Changing a minibinder against a biotin/lipoyl-binding protein

The target is a biotin/lipoyl-binding protein from Planctomycetota, or possibly one domain of it.

Target sequence: MKKLRVTVGEKVYEVTVEILEENGLGTPQPAKQVAPPSPQEPSVPVTIPPVHIVPKGITSPMAGRVVTISVQVGQTVREGDPLMVIEAMKMNNYIYAPQGGQISTILVKVGDAVEEGQQLLIFS

Starting binder: SNSKAVNKAIDKIIDEKVASIQDYAQEVYKKLKKKGLSPKEIDRKIMKAIAKGLRLIAREIYYKYGRPVRFTLRKVQ

Structure prediction before any mutation:
């Protein structure tokens, strides 16, 4: 367990960090926290989410600038593959494929400024 | 497991990126203060910004190292 302090103006915020491993936890979460169960929809009694929650395109999580594009038009990717890097919040933010698919269009170039929610690329 | 070197690499990423989040949050603070938002509203927005950055760090560590990371954020002062 690690603690850091973040000072903003006159306020102090504490960040506590736990790097989780099943051997060291004492309270394992056997089938959770990793992505695999997500595609099968939980057994929670909710309506099935709308079909457009599976994005046709990938959007930027916040305003920033494109640093790297790791894929090309026509490239096939798997869930979790790196797609590009956006500089935002003064740090590099990796954009990962939410599902397997093929890249249809890349809408941005390295060096471009992007806004939160701006579409970056489209899957076939 | 051989996690000692991985934990050290993760620790370095966290230190560096939390410092970047702090710098970003300072800029957000200055902008919100100029807008005249109340101290309580500023605190709420700053905590949201930090939490968003922490979630992005956690995703990176998970995809790069296969290690789940939990962040807890609280105001001390």
């Amino acid at each position: 367990m690690k603690k850091l302090r973040v000072t903003v103006g006159e306020k102090v915020y504490e960040v506590t960090v736990e790097i989780l491993e099943e051997n060291g936890l004492g309270t394992p979460q056997p089938a959770k926290q990793v992505a695999p169960p997500s595609p099968q929809e939980p057994s929670v009694p909710v309506t099935i989410p709308p079909v457009h929650i599976v994005p046709k395109g990938i959007t930027s999580p916040m305003a920033g600038r494109v640093v790297t594009i790791s894929v090309q038009v026509g490239q096939t990717v798997r869930e979790g593959d790196p797609l590009m890097v956006i500089e935002a919040m003064k740090m590099n933010n990796y954009i990962y494929a939410p599902q397997g698919g093929q890249i249809s269009t890349i809408l941005v170039k390295v060096g471009d400024a992007v806004e939160e929610g701006q579409q970056l690329l489209i899957f076939s | 497991s051989n996690s000692k070197a991985v934990n050290k690499a993760i620790d370095k990423i966290i230190d560096e990126k939390v410092a970047s989040i702090q710098d970003y949050a300072q800029e957000v603070y200055k902008k919100l203060k100029k807008k005249g938002l109340s101290p309580k509203e500023i605190d709420r927005k700053i905590m949201k910004a930090i939490a968003k950055g922490l979630r992005l760090i956690a995703r990176e560590i998970y995809y790069k190292y296969g290690r789940p990371v939990r962040f807890t954020l609280r105001k001390v002062q």

Every structure and binding outcome here comes from computation rather than experiment.

Q: The binder's Ser20, in the first helix, rests against target Lys90 and Met91 and hydrogen-bonds to the Lys90 backbone. How does S20M affect predicted recognition?

A: It suffers. Met20 touches only Met91, and binder Asp23 also leaves Lys90. Losing serine's hydrogen-bonding hydroxyl probably loosens this patch.

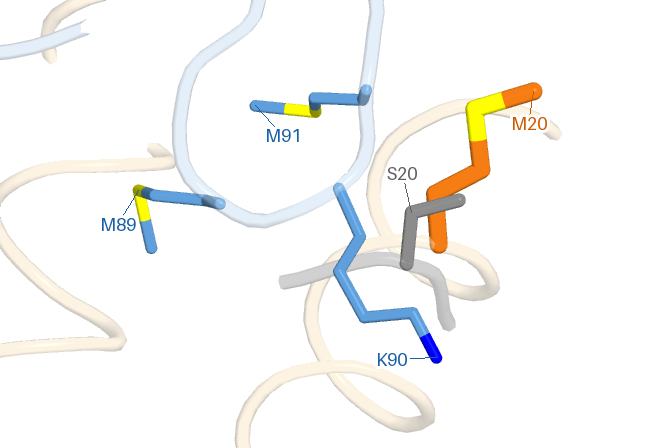
S20M beside target Met89, Lys90 and Met91, with the old side chain gray, the new one orange and target residues blue. Only one of the repeated predictions is pictured each time, with dashes for its possible hydrogen bonds; the text goes by what most predictions agree on, which may be fewer bonds.

Q: In the binder's second helix, Asp43 forms a salt bridge with target Lys11 and a hydrogen bond with Tyr13, while Gly53 grazes Met89 and Met91. Is it true, as a colleague thinks, that D43E with G53K weakens predicted binding?

A: Yes, greatly. No reliable bound arrangement emerges. Lysine may crowd the space that glycine leaves open, but this round cannot separate the changes.

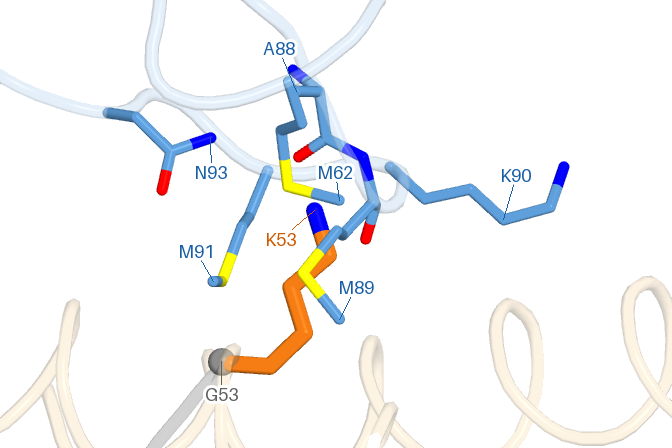
G53K laid onto the earlier design's pose, near target Met62, Met89 and Met91.

Q: Binder Tyr24 lies against target Met89 and Lys90, and binder Tyr63 against Gly80 and Tyr96. Would Y24L with Y63H bind any differently?

A: Yes, far more weakly in the prediction, which cannot place the binder with confidence. Both replacements are smaller, so either or both may sacrifice useful packing.

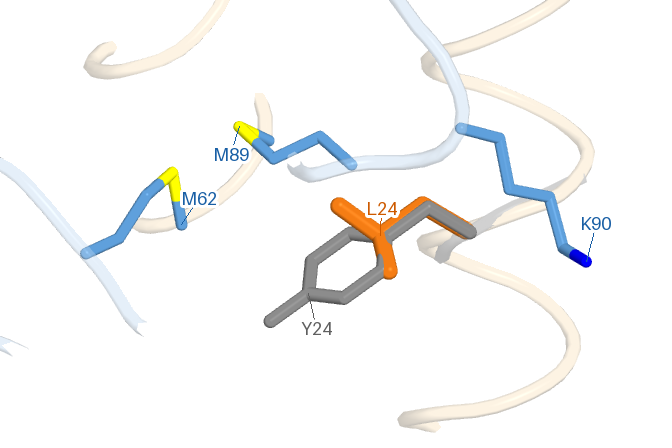
Y24L laid onto the earlier design's pose, near target Met62, Met89 and Lys90.

Q: Binder Glu27 packs against target Lys90 and forms a salt bridge with it. What does E27R do to modelled recognition?

A: It falls sharply. Arg27 puts a positive charge beside Lys90, and binder Asp23 and Tyr24 lose touch with that lysine. Repulsion replacing attraction is the likely cause.

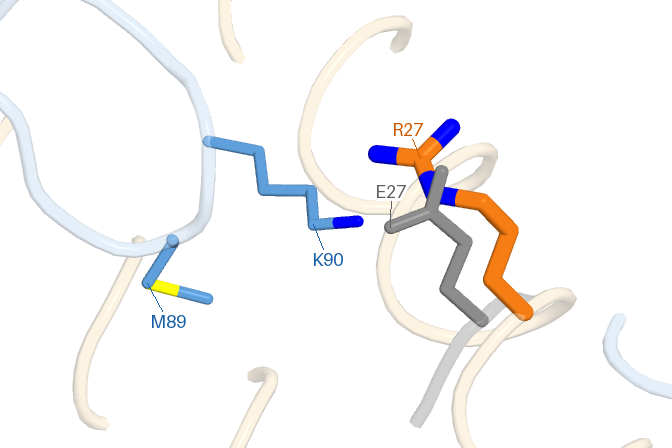
E27R beside target Met89 and Lys90.

Q: Binder Glu60, in the second helix, leans on target Tyr94. Is the colleague justified in expecting poorer binding from E60M?

A: Yes, predicted binding is weaker. Met60 keeps Tyr94 and also reaches Tyr96, so the contacts do not explain the loss.

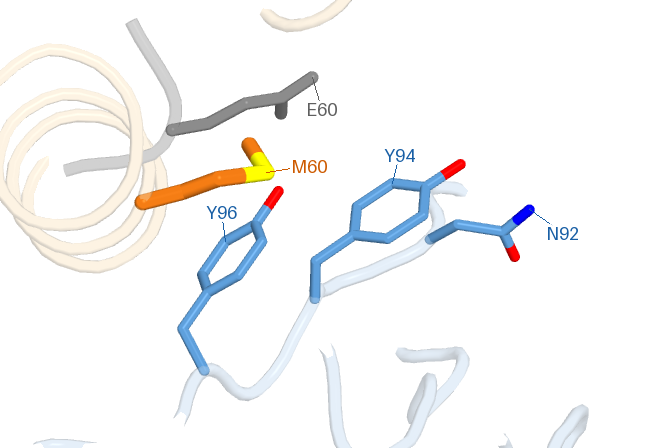
E60M beside target Asn92, Tyr94 and Tyr96.

Q: Binder Gly53 only brushes target Met89 and Met91. Would G53L alone alter binding?

A: Yes, it is predicted to be much weaker. Leu53 presses on target Met62 and Met91, while binder Asp23, Tyr24 and Glu27 all stop packing against Lys90. The added bulk seems to displace that target loop, which would also fit the Lys53 result.

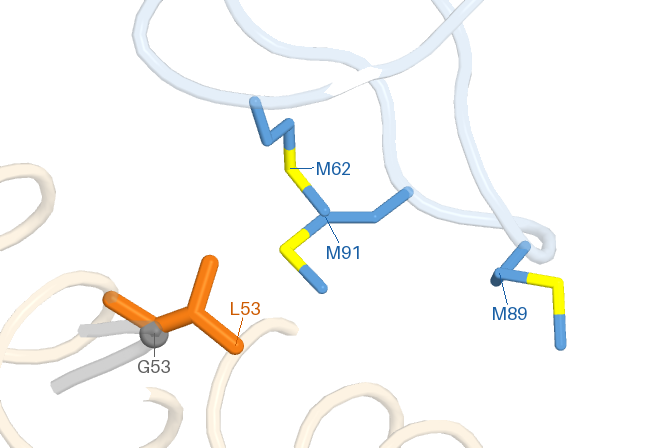
G53L among target Met62, Met89 and Met91.

Q: Binder Tyr29, in the first helix, covers target Val8 and Gly9. What is the effect of Y29D on predicted recognition?

A: It improves, and this becomes the working design. Asp29 keeps Val8 and forms a salt bridge with target Lys11, while binder Arg67 pairs with target Glu22. Some first-helix contacts with target Thr7 to Gly9 disappear. A negative charge near Lys11 plausibly outweighs them.

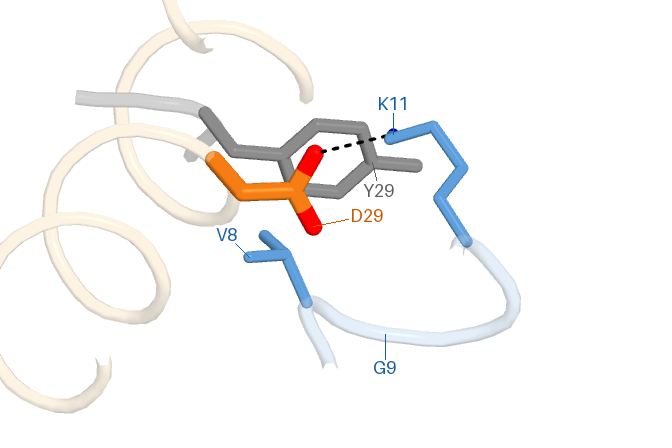
Y29D beside target Val8, Gly9 and Lys11.

Q: Binder Asp15 pairs with target Lys2, and binder Ser20 hydrogen-bonds to the backbone of target Lys90. Would D15R with S20T bind more poorly than the working design, as the colleague suspects?

A: Yes, the computed drop is large. Arg15 gives up the salt bridge and merely skims target Leu4. Thr20 touches Lys90 and Met91 but lacks the hydrogen bond, despite its hydroxyl. Either loss could be responsible.

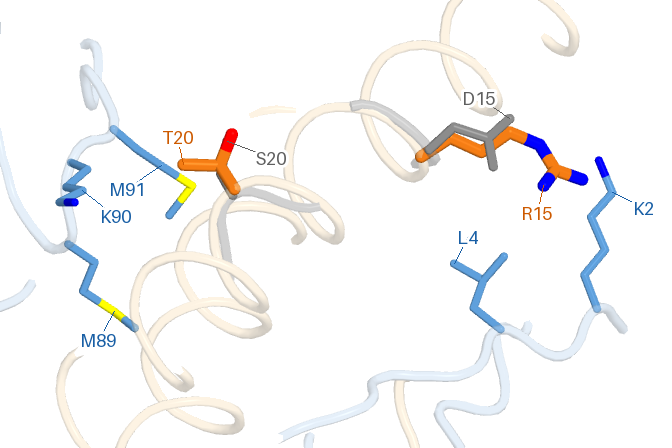
S20T and D15R with target Lys2, Leu4, Lys90 and Met91.

Q: Binder Arg59 makes glancing contact with target Tyr96. Pro68, in the loop before the binder's strand, packs on target Leu20 and shares a backbone hydrogen bond with it. Would R59I with P68R bind any differently?

A: Yes, more strongly by prediction, and both join the working design. Ile59 also just grazes Tyr96. Arg68 keeps the Leu20 contacts and takes over the Glu22 salt bridge from binder Arg67. With that bridge merely relocated, the contacts leave the gain unexplained.

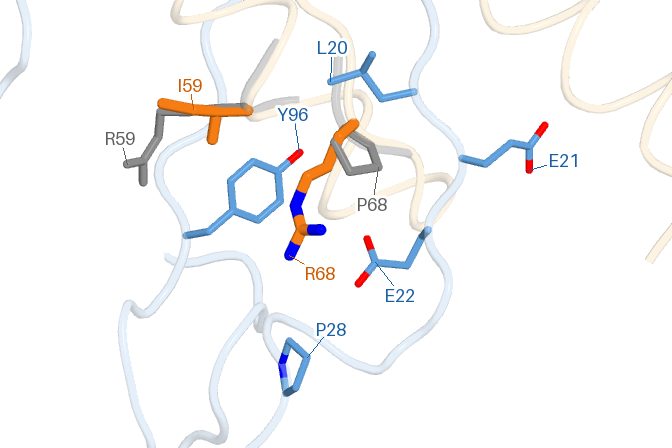
P68R and R59I with target Leu20, Glu22 and Tyr96.

Q: Binder Asp11 forms a salt bridge with target Lys2, and the binder strand's Lys75 lies against target Lys11 and Tyr13. How does D11N with K75R affect modelled recognition?

A: It looks essentially the same, and neither change is kept. Asn11 hydrogen-bonds to Lys2, perhaps an adequate substitute. Arg75 stays on Tyr13, close to the like charge of Lys11. Binder Asp29 loses its bridge to Lys11, so that bridge appears dispensable.

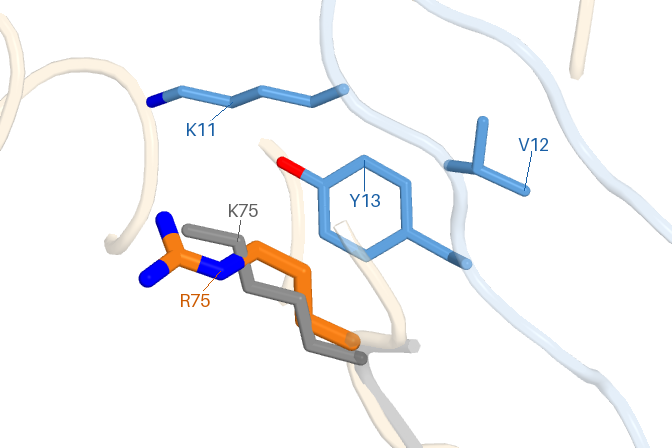
K75R beside target Lys11, Val12 and Tyr13.

Q: Binder Asp43 pairs with target Lys11, while binder Lys45 has no lasting target contact. Does D43E with K45R weaken binding, as the colleague supposes?

A: No, predicted binding is comparable, and the working design stands. Glu43 preserves the salt bridge, and Arg45 makes no consistent contact either. This tolerance points to G53K as the problem in the second round, although the surrounding design has since changed.

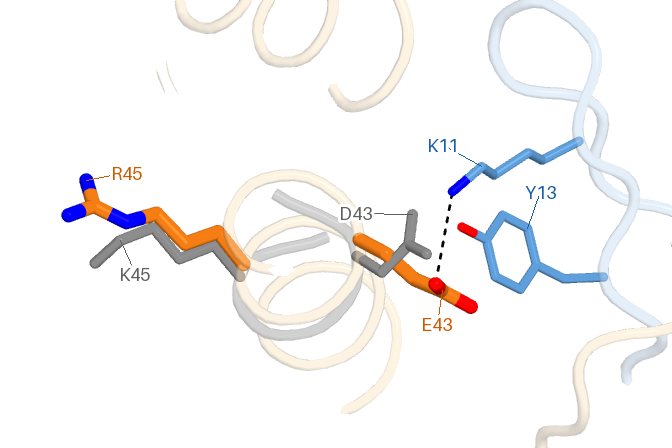
D43E and K45R with target Lys11 and Tyr13.

Q: Binder Ile14 sits on target Val17, and the binder strand's Leu73 lightly touches target Tyr13, Glu14 and Val15. Would I14L with L73E make a difference?

A: Essentially none in the prediction, so both are set aside. Leu14 still covers Val17, and Glu73 remains marginal. A similar hydrophobic side chain apparently serves at position 14.

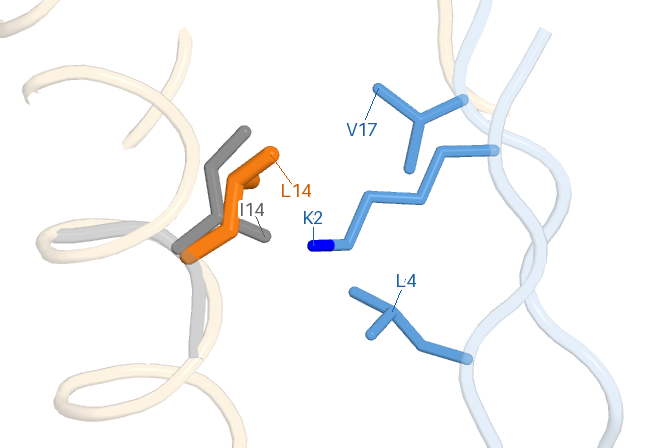
I14L near target Lys2, Leu4 and Val17.

Q: Binder Leu56 packs against target Pro61 and Met62. Binder Val76 lies on target Val12 and Glu14, with a backbone hydrogen bond to Val12. What do L56M and V76I together do to predicted recognition?

A: It improves, and both enter the working design. Each keeps its contacts, and Met56 also reaches target Asn93. Binder Lys52 now meets target Met89, and binder Lys64 meets Tyr94. The longer, flexible methionine may seat the second helix better, though Ile76 could contribute too.

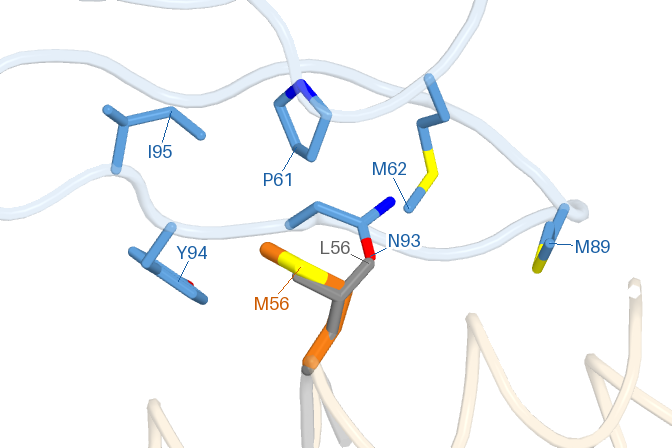
L56M among target Pro61, Met62 and Asn93.

Q: Binder Arg68 packs on target Leu20 and bonds to its backbone, while binder Thr72 bonds to the backbone of target Thr16. Is the colleague's forecast of poorer binding for R68V with T72N borne out?

A: No, computed binding is similar, and neither is adopted. Both hydrogen bonds and the Leu20 packing survive. These bonds use main-chain atoms, which probably explains the tolerance, and arginine seems unnecessary at position 68.

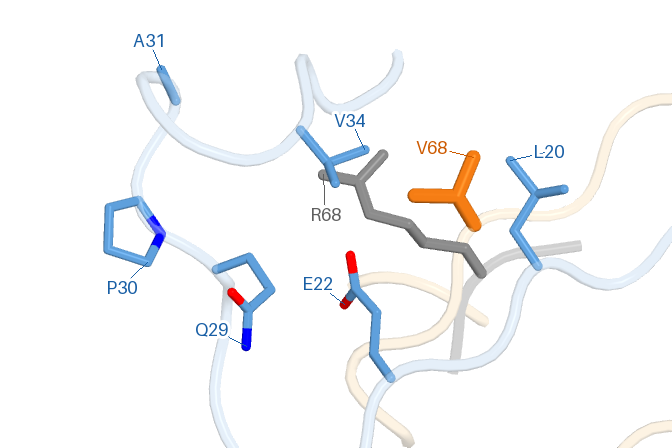
R68V near target Leu20 and Glu22.

Q: Binder Ile21 rests on target Met91, and binder Glu60 on target Tyr94. Would I21V with E60M differ from the working design?

A: Yes, it is expected to bind far more weakly. Val21 still touches Met91, but Met60 hardly reaches Tyr94 or Tyr96, and binder Ser20 loses its hold on Lys90. E60M was unfavorable alone, and the shorter valine may add to the cost by shifting the first helix.

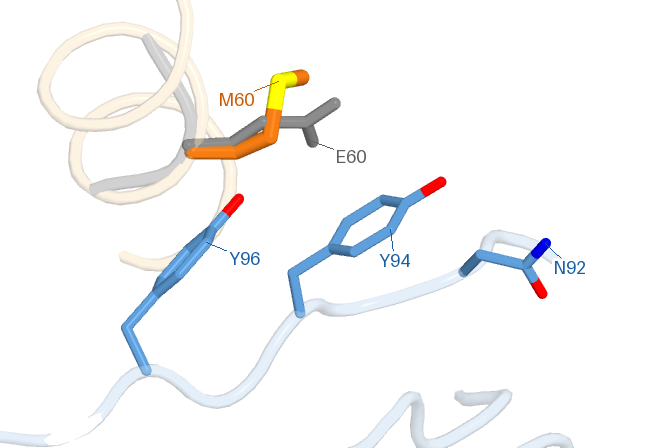
E60M near target Asn92, Tyr94 and Tyr96.

Q: Binder Ser20 hydrogen-bonds to target Lys90, and binder Ile46 packs against target Val8 and Tyr13. How does S20P with I46M affect modelled recognition?

A: It suffers badly. Pro20 only skims target Met89 to Met91, and Met46 loses Val8. Proline cannot donate the hydrogen bond and may distort the helix, though the blame could be shared.

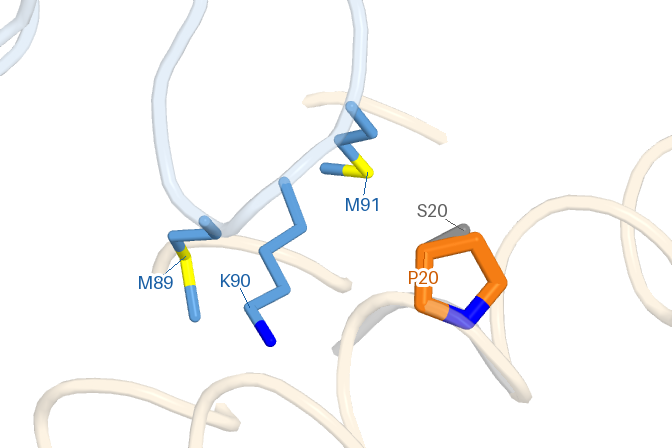
S20P beside target Met89, Lys90 and Met91.

Q: Binder Tyr24 lies against target Met89, and binder Glu60 against target Tyr94. Is the colleague's suspicion that Y24F with E60L binds more poorly supported?

A: Yes, predicted binding is far weaker. Phe24 contacts Met89 and Lys90, while Leu60 leaves Tyr94 and only grazes Tyr96. Binder Lys17 and Ser20 lose their hydrogen bonds to the backbones of target Asn92 and Lys90. Neither change is isolated, but every hydrophobic replacement tried at position 60 accompanies a loss.

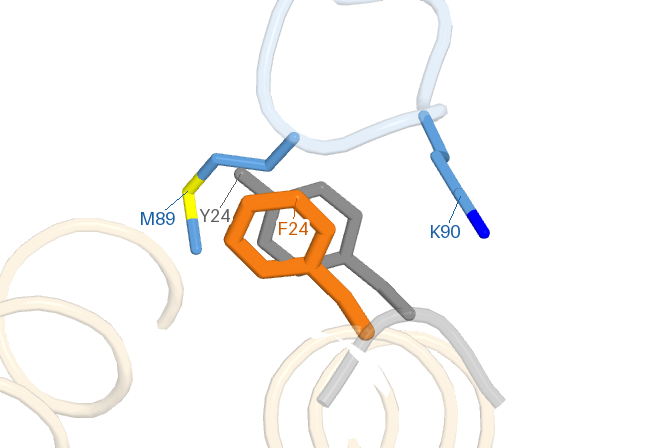
Y24F beside target Met89 and Lys90.

The best design overall carries Y29D, R59I, P68R, L56M and V76I. It is predicted to bind far better than the starting binder, with a confidently modelled interface.

Final binder: SNSKAVNKAIDKIIDEKVASIQDYAQEVDKKLKKKGLSPKEIDRKIMKAIAKGLRMIAIEIYYKYGRRVRFTLRKIQ

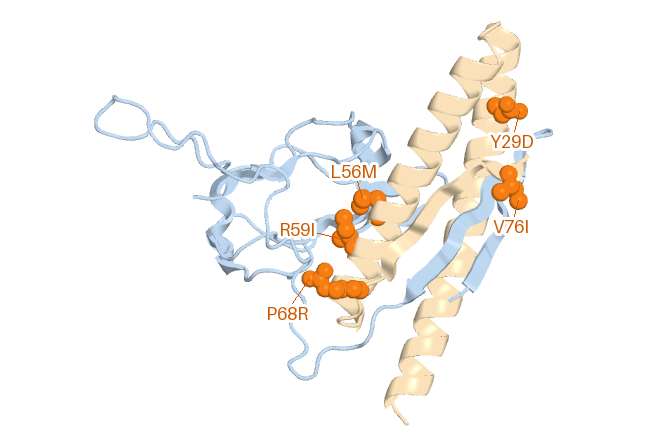
The whole final complex, with the target pale blue, the binder pale orange and side chains that differ from the start as orange spheres.

The predictions favor a close fit around target Met89 to Asn92. That means keeping the binder's small, hydrogen-bonding Ser20, acidic Glu27 facing Lys90, and room at Gly53. Binder Lys17, Ile21 and Tyr24 complete this patch, although none is changed alone. In the second helix, the modelled preference is for Glu60 and Tyr63 against target Tyr94 and Tyr96, with Met56 and Ile59 retained from favorable paired changes.

Near target Lys11, the predictions favor aspartate over tyrosine at binder position 29, even though its salt bridge does not persist, and accept either acid at 43. Binder Asp15 stays paired with target Lys2, while hydrophobic residues at 14 and 46 cover target Val17, Val8 and Tyr13. Binder residues 68 to 77 pair with the target backbone and tolerate several side-chain swaps. The changes to avoid, by these predictions, are bulk at 53, positive charge at 27, hydrophobic residues at 60 and anything that breaks the Ser20 hydrogen bond.